The binder covered a largely hydrophobic surface of a bacterial Peptidase M15A C-terminal domain-containing protein, spanning one face of a helix and the neighbouring strand near the end of the chain. All structures and outcomes here reflect how a predictive model saw the interface, and none was measured in a lab.

Target sequence: MGNLSAHFSREEFACPCGCGLCEPKKELVDLLEEMRKTLGAPVRINSGLRCEAHNQAVGGKDSSAHLCGEAADVSAEGGEKLFSAARAGFLAGAKRIGIGKNFVHVDVSGALPSPRLWTY

Starting minibinder: SFQEFDINPKGLSKRQAMAIIEAIIRILGIPYEPEMSKEEILKELEEALKEGLISKKTFEELKKAL

A model of the two together, with the target as the first chain:
């Protein structure tokens, strides 16, 4: 049992710089719980909250949904996991989905163009 | 390479979503054992286009990956 939901806790979303940002939006957590149900397996969050400094350091855009707790990058190593994670995002109703070679970005941004699907 | 597609992910059937994802994995060049044939993928893409769930531009881009 997590401290945000049945399967997710704040520390999974923490900005790696140690600044203390770790609180994602409830809507994002709800989306990730739906994805977990579809996957039938734990979801690993590679990136959740990013402070401005960390976001710049990893090449994120100034308008990144990670800055405001609206986005998560879900780990997906290998083609089968990439397929499964992307499918779970689609079925959970994420409006914004980015597909990388080893991760899937999902976000619930209200301010960014929607709907959107892209590749990295 | 960065590439955007005109798709409403929420509106797709399960099979349409599968077809789109398999096409995208081909664009990305990641090894993957396909669940659907090229003909099956194309059929689902044509259906999504007819339903207005993907644009003609997106349809042509995904079809090129097959």
């Amino acid at each position: 049992m997590g401290n945000l939901s049945a399967h997710f806790s704040r520390e999974e979303f923490a900005c790696p710089c140690g600044c203390g940002l770790c609180e994602p939006k409830k809507e994002l957590v709800d989306l990730l719980e739906e994805m977990r149900k579809t996957l039938g397996a734990p979801v690993r969050i590679n990136s959740g909250l990013r402070c401005e400094a960390h976001n710049q350091a990893v090449g994120g855009k100034d308008s990144s949904a990670h800055l405001c707790g609206e986005a998560a990058d879900v780990s997906a190593e290998g083609g089968e996991k990439l397929f499964s994670a992307a499918r779970a995002g689609f079925l959970a109703g994420a409006k914004r989905i980015g597909i990388g070679k080893n991760f899937v970005h999902v976000d619930v941004s209200g301010a960014l163009p929607s709907p959107r699907l892209w590749t990295y | 390479s960065f590439q955007e597609f005109d798709i409403n992910p929420k509106g797709l059937s399960k099979r349409q979503a599968m077809a789109i994802i398999e096409a995208i994995i081909r664009i990305l060049g990641i090894p993957y054992e396909p669940e659907m044939s090229k003909e099956e993928i194309l059929k689902e893409l044509e259906e999504a286009l007819k339903e207005g769930l993907i644009s003609k531009k997106t349809f042509e881009e995904l079809k090129k990956a097959l």

At the start, the binder's short strand paired with the target's, through backbone hydrogen bonds from Q3 to target T119 and from F5 to target L117. The binder's first helix lay across target F83, A86, R87, F90 and L91. Each design was compared with the baseline, the best sequence up to that point, and its mutations were carried forward only where stated.

## Design 1: F5S+Y32F

F5S+Y32F was predicted to impair binding severely, and no reliable complex emerged. In the binder's strand, F5 had rested against target L117 and T119, while Y32, in a loop, had covered target G79, E80 and F83. Serine removed a whole ring and phenylalanine only a hydroxyl, making F5S the likelier cause, though the two were not separated.

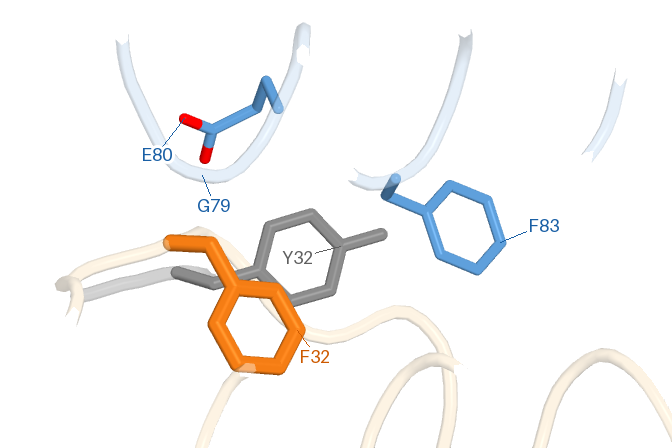
Y32F beside target G79, E80 and F83, with the old side chain gray, the new one orange and target residues blue. These views use one predicted model apiece and draw its polar contacts as dashes; the text follows the consensus of the predictions, so the two can differ.

## Design 2: L12G

L12G was inferior by the score. The binder's loop residue L12 had leaned on target F90, and with glycine the binder could not be placed with confidence. Losing the side chain may have both exposed that ring and loosened the loop.

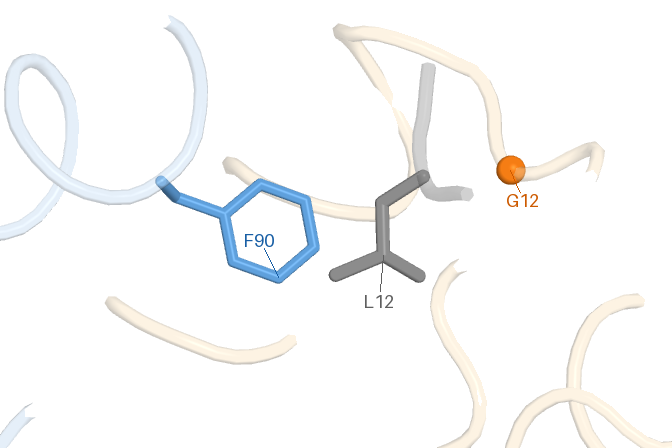
L12G near target F90.

## Design 3: A17M

With A17M, predicted binding was much stronger, and this became the baseline. From the binder's first helix, alanine had touched only target F90, whereas methionine reached L91 too. Its long, flexible side chain probably covered hydrophobic surface that a methyl group could not. Binder L12 lost its contact with F90, while binder F2 and F5 picked up target Y120 and W118, respectively.

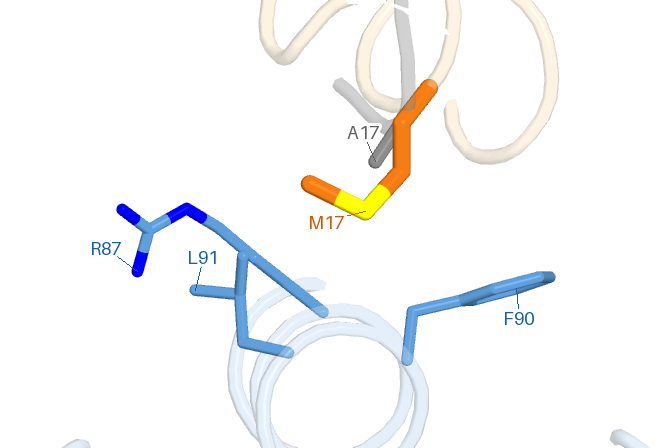
A17M with target R87, F90 and L91.

## Design 4: L28Q

L28Q was expected to hurt considerably. Leucine, at the end of the binder's first helix, had nestled against target I99, K101 and T119. Glutamine kept the T119 contact and formed hydrogen bonds with the backbone of I99 and G100 and with K101. These apparently did not repay the lost nonpolar packing and the cost of taking an amide out of water.

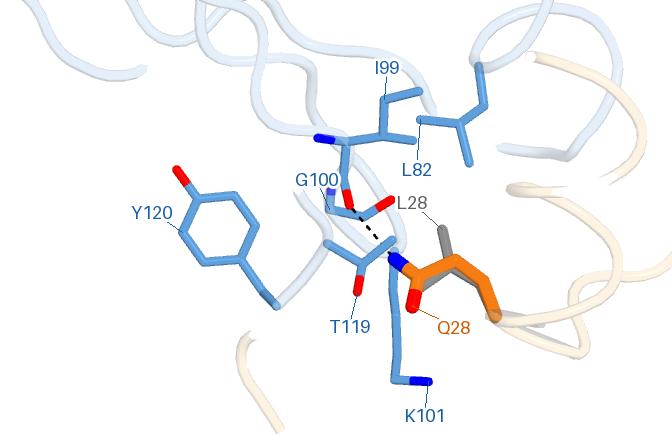
L28Q among target L82, I99, G100, K101, T119 and Y120.

## Design 5: I25W

I25W was far inferior by the score. The binder's helical I25 had sat against target F83, and the tryptophan variant had no dependable docked structure. The indole was probably too bulky for the space between the two helices.

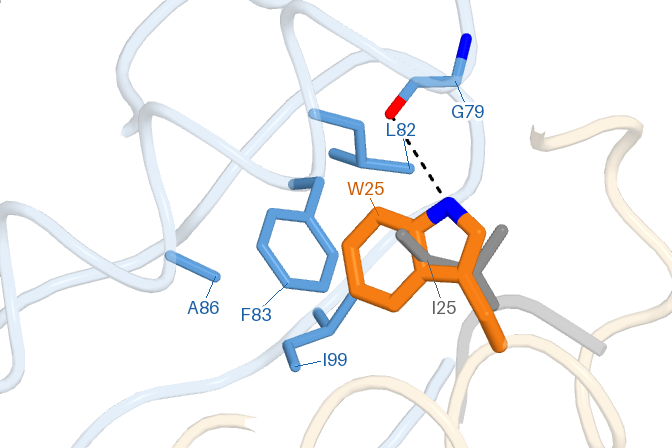
I25W with target G79, L82, F83, A86 and I99.

## Design 6: I20E

Predicted binding was much weaker with I20E. In the binder's first helix, I20 had only grazed target L117, so lost contact hardly explained why the binder's placement became uncertain. A charge here may have disturbed the binder's own core or been poorly hydrated beside the hydrophobic interface.

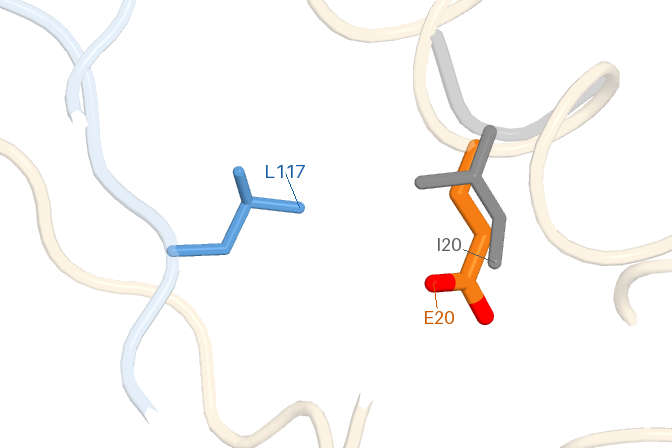
I20E near target L117.

## Design 7: E22Y

E22Y was predicted to improve binding and joined A17M in the baseline. Both side chains met target F83 from the binder's first helix, but an aromatic ring plausibly made a better neighbour for phenylalanine than a carboxylate did. The benefit may also have been indirect, since binder I24 gained contact with target T119 and binder I25 with target L82.

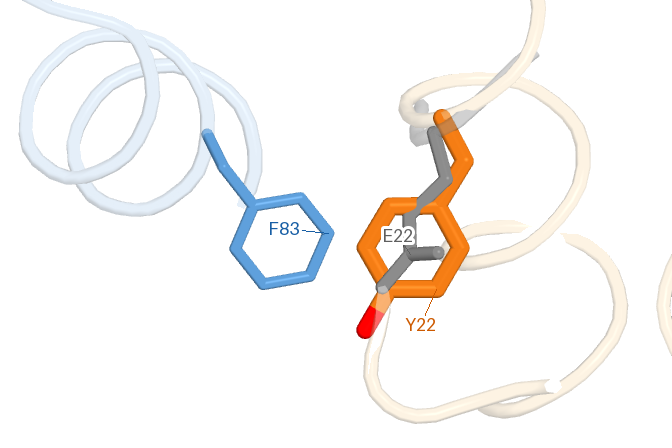
E22Y beside target F83.

## Design 8: I21V

I21V was expected to hurt. In the middle of the binder's first helix, I21 had contacted target F83, A86 and R87. Valine kept the first two and touched I99 in place of R87. Being one carbon smaller, it probably filled this central site less completely.

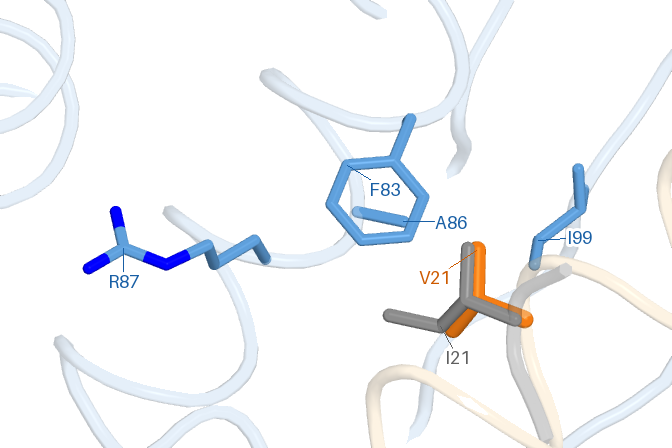
I21V with target F83, A86, R87 and I99.

## Design 9: I21A+Y32F

I21A+Y32F made predicted binding far weaker. Alanine retained only target F83, whereas F32 kept all of tyrosine's partners. Binder E4, I24 and L28 also lost contact with target W118, T119 and K101, respectively. A cavity at position 21 would fit the valine result, although a contribution from Y32F could not be excluded.

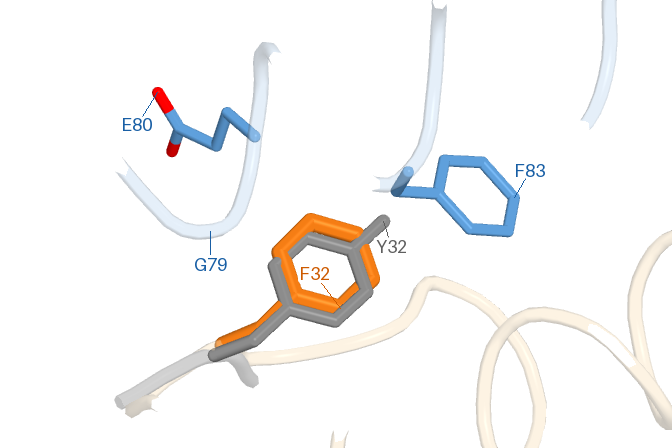
Y32F against target G79, E80 and F83.

## Design 10: F5H

F5H was inferior to the baseline by the score. Binder F5 had lain on target L117, W118 and T119 and hydrogen-bonded to the L117 backbone, but histidine held no consistent contact. Binder Q3 lost its backbone pairing with T119, and binder E4 its salt bridge to target R116, although new contacts appeared elsewhere. The smaller, more polar ring seemed unable to keep the strand seated.

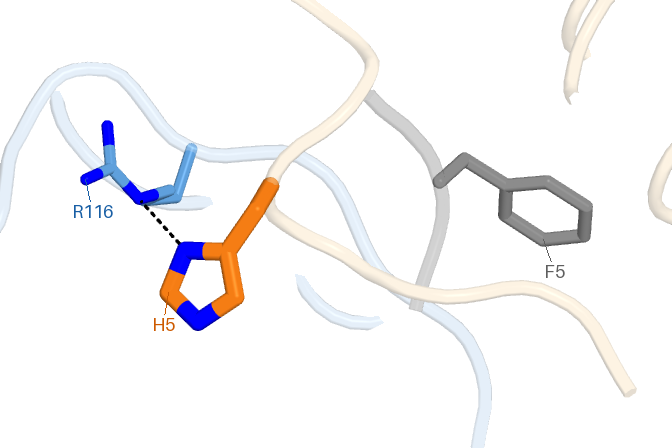
F5H near target R116, with the old binder laid onto the new pose.

## Design 11: I30D+Y32L

I30D+Y32L left predicted binding essentially unchanged, and the baseline stayed. In the loop after the binder's first helix, I30 had touched target K101, while aspartate only skimmed G79, L82 and K101. Leucine preserved tyrosine's contacts with target G79, E80 and F83, suggesting that a ring was not essential there. Binder E4 shifted from target R116 and W118 to P115, giving up its salt bridge.

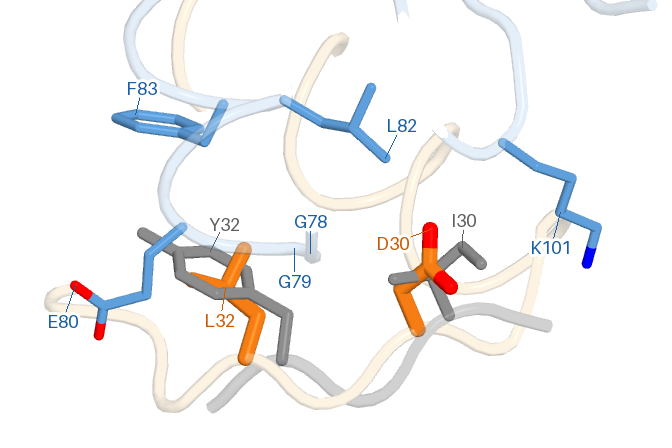
Y32L and I30D with target G78, G79, E80, L82, F83 and K101.

## Design 12: I7K+L12M

I7K+L12M was predicted to impair binding greatly, leaving no trustworthy pose. In the baseline, these binder loop residues had met target L117 and F90, respectively. Placing a charge against L117 looked more disruptive than exchanging one hydrophobic side chain for another, but neither mutation was tried alone.

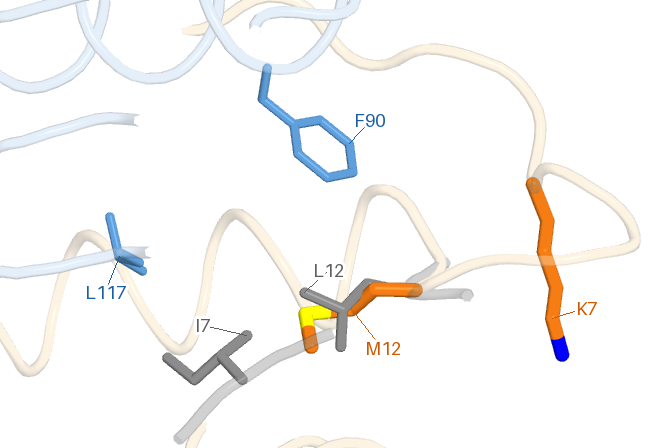
I7K and L12M near target F90 and L117, with the variant laid onto the earlier design's pose.

## Design 13: I21T

I21T was expected to hurt badly. Of isoleucine's partners, target F83, A86 and R87, threonine kept only F83, and binder I24 lost target T119. Threonine is about the size of valine yet fared worse, suggesting that the site penalized polarity as well as lost volume.

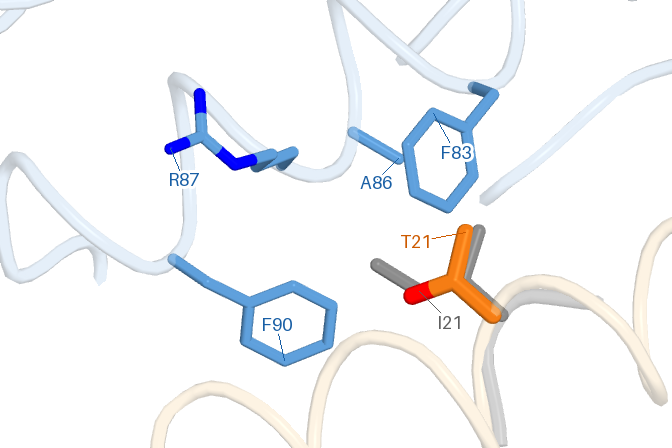
I21T with target F83, A86, R87 and F90.

## Design 14: E4Y+M18K

E4Y+M18K was superior by the score, and both mutations entered the baseline. In the binder's strand, tyrosine gave up glutamate's salt bridge to target R116 but still lay against R116 and W118, both good partners for an aromatic ring. In the helix, lysine touched target F83 as methionine had, presumably through its hydrocarbon stem. The contacts did not reveal which mutation brought the gain.

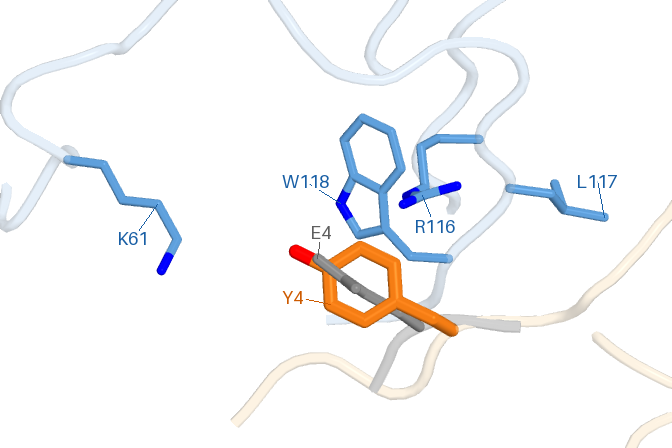
E4Y with target K61, R116, L117 and W118.

## Design 15: I7V+Y22L

I7V+Y22L scored about level with the baseline and was not kept. Binder I7 had reached target F90 and L117, and valine reached only L117. Binder Y22 had by then only marginal contact with target F83, whereas leucine packed against it. A small loss and gain may have cancelled, or both mutations may have been neutral.

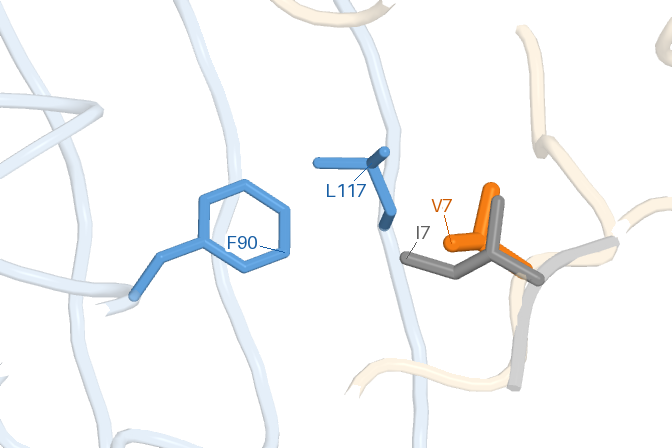
I7V beside target F90 and L117.

## Design 16: F5Y

F5Y was expected to make little difference, so the baseline was retained. Tyrosine preserved the backbone bond to target L117 and the packing on L117, W118 and T119, and added a hydrogen bond to T119. Set beside histidine, this suggested that the six-membered ring mattered and the extra bond added little.

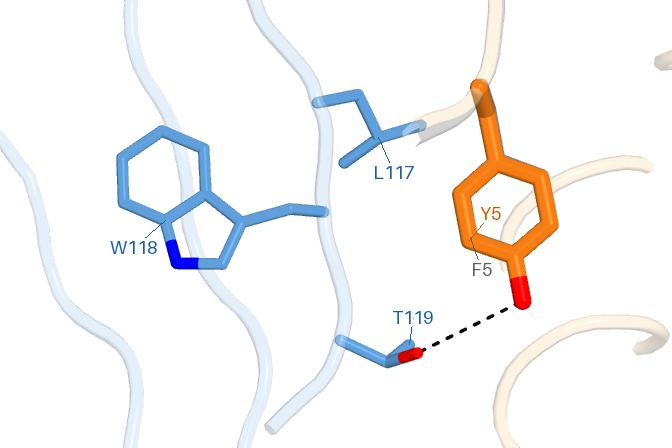
F5Y against target L117, W118 and T119.

## Design 17: I25L

Predicted binding was about the same with I25L, which was not adopted. Both side chains contacted target L82 and F83, and binder I30 gained a contact with L82. Given the tryptophan result, size seemed more important here than branching.

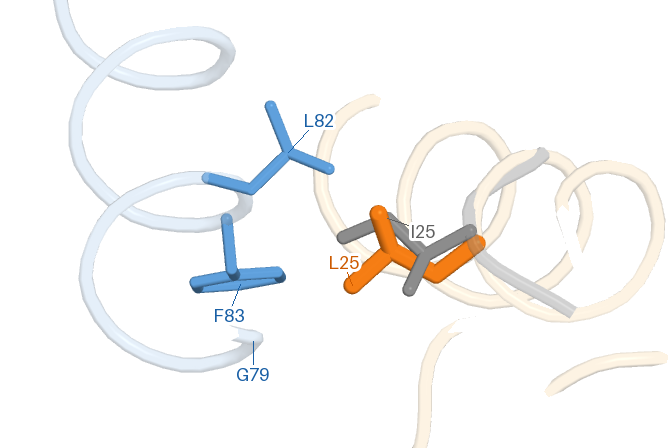
I25L with target G79, L82 and F83.

## Design 18: F2E

F2E was neutral by the score and did not replace the baseline. Near the binder's N-terminus, F2 had rested on target K61, W118 and Y120. Glutamate still touched both rings and formed a salt bridge with K61, perhaps making up for the lost aromatic surface.

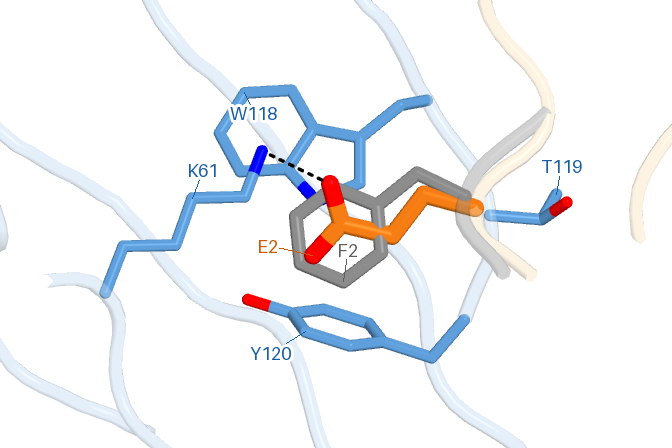
F2E with target K61, W118, T119 and Y120.

## What the predictions favored

The best sequence was design 14, carrying E4Y+A17M+M18K+E22Y. It had a confidently modelled interface and much stronger predicted binding than the start.

Final minibinder: SFQYFDINPKGLSKRQMKAIIYAIIRILGIPYEPEMSKEEILKELEEALKEGLISKKTFEELKKAL

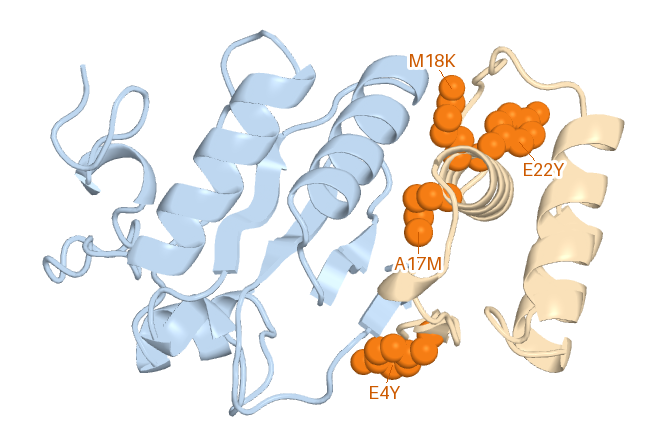
The whole final complex, with the target pale blue, the binder pale orange and side chains that differ from the start as orange spheres.

Against the target's helix, the predictions favored well-fitted hydrophobic side chains: methionine at binder position 17 over F90, isoleucine at 21 over F83, A86 and R87, and isoleucine or leucine at 25 beside L82 and F83. At 22, tyrosine was preferred to glutamate, and leucine appeared comparable within a double mutant.

Along the target's strand, they favored backbone pairing with L117 and T119, supported by phenylalanine or tyrosine at binder position 5, an aliphatic residue at 7 and leucine at 28 against I99. Y4 and K18 were beneficial as a pair, while the edges tolerated charge at 2 and, alongside Y32L, at 30.

The predictions argued against smaller or polar residues at 5 and 21, tryptophan at 25, glycine at 12, glutamate at 20, glutamine at 28 and probably lysine at 7. New hydrogen bonds and salt bridges brought no clear predicted gain, so preserving nonpolar packing came first.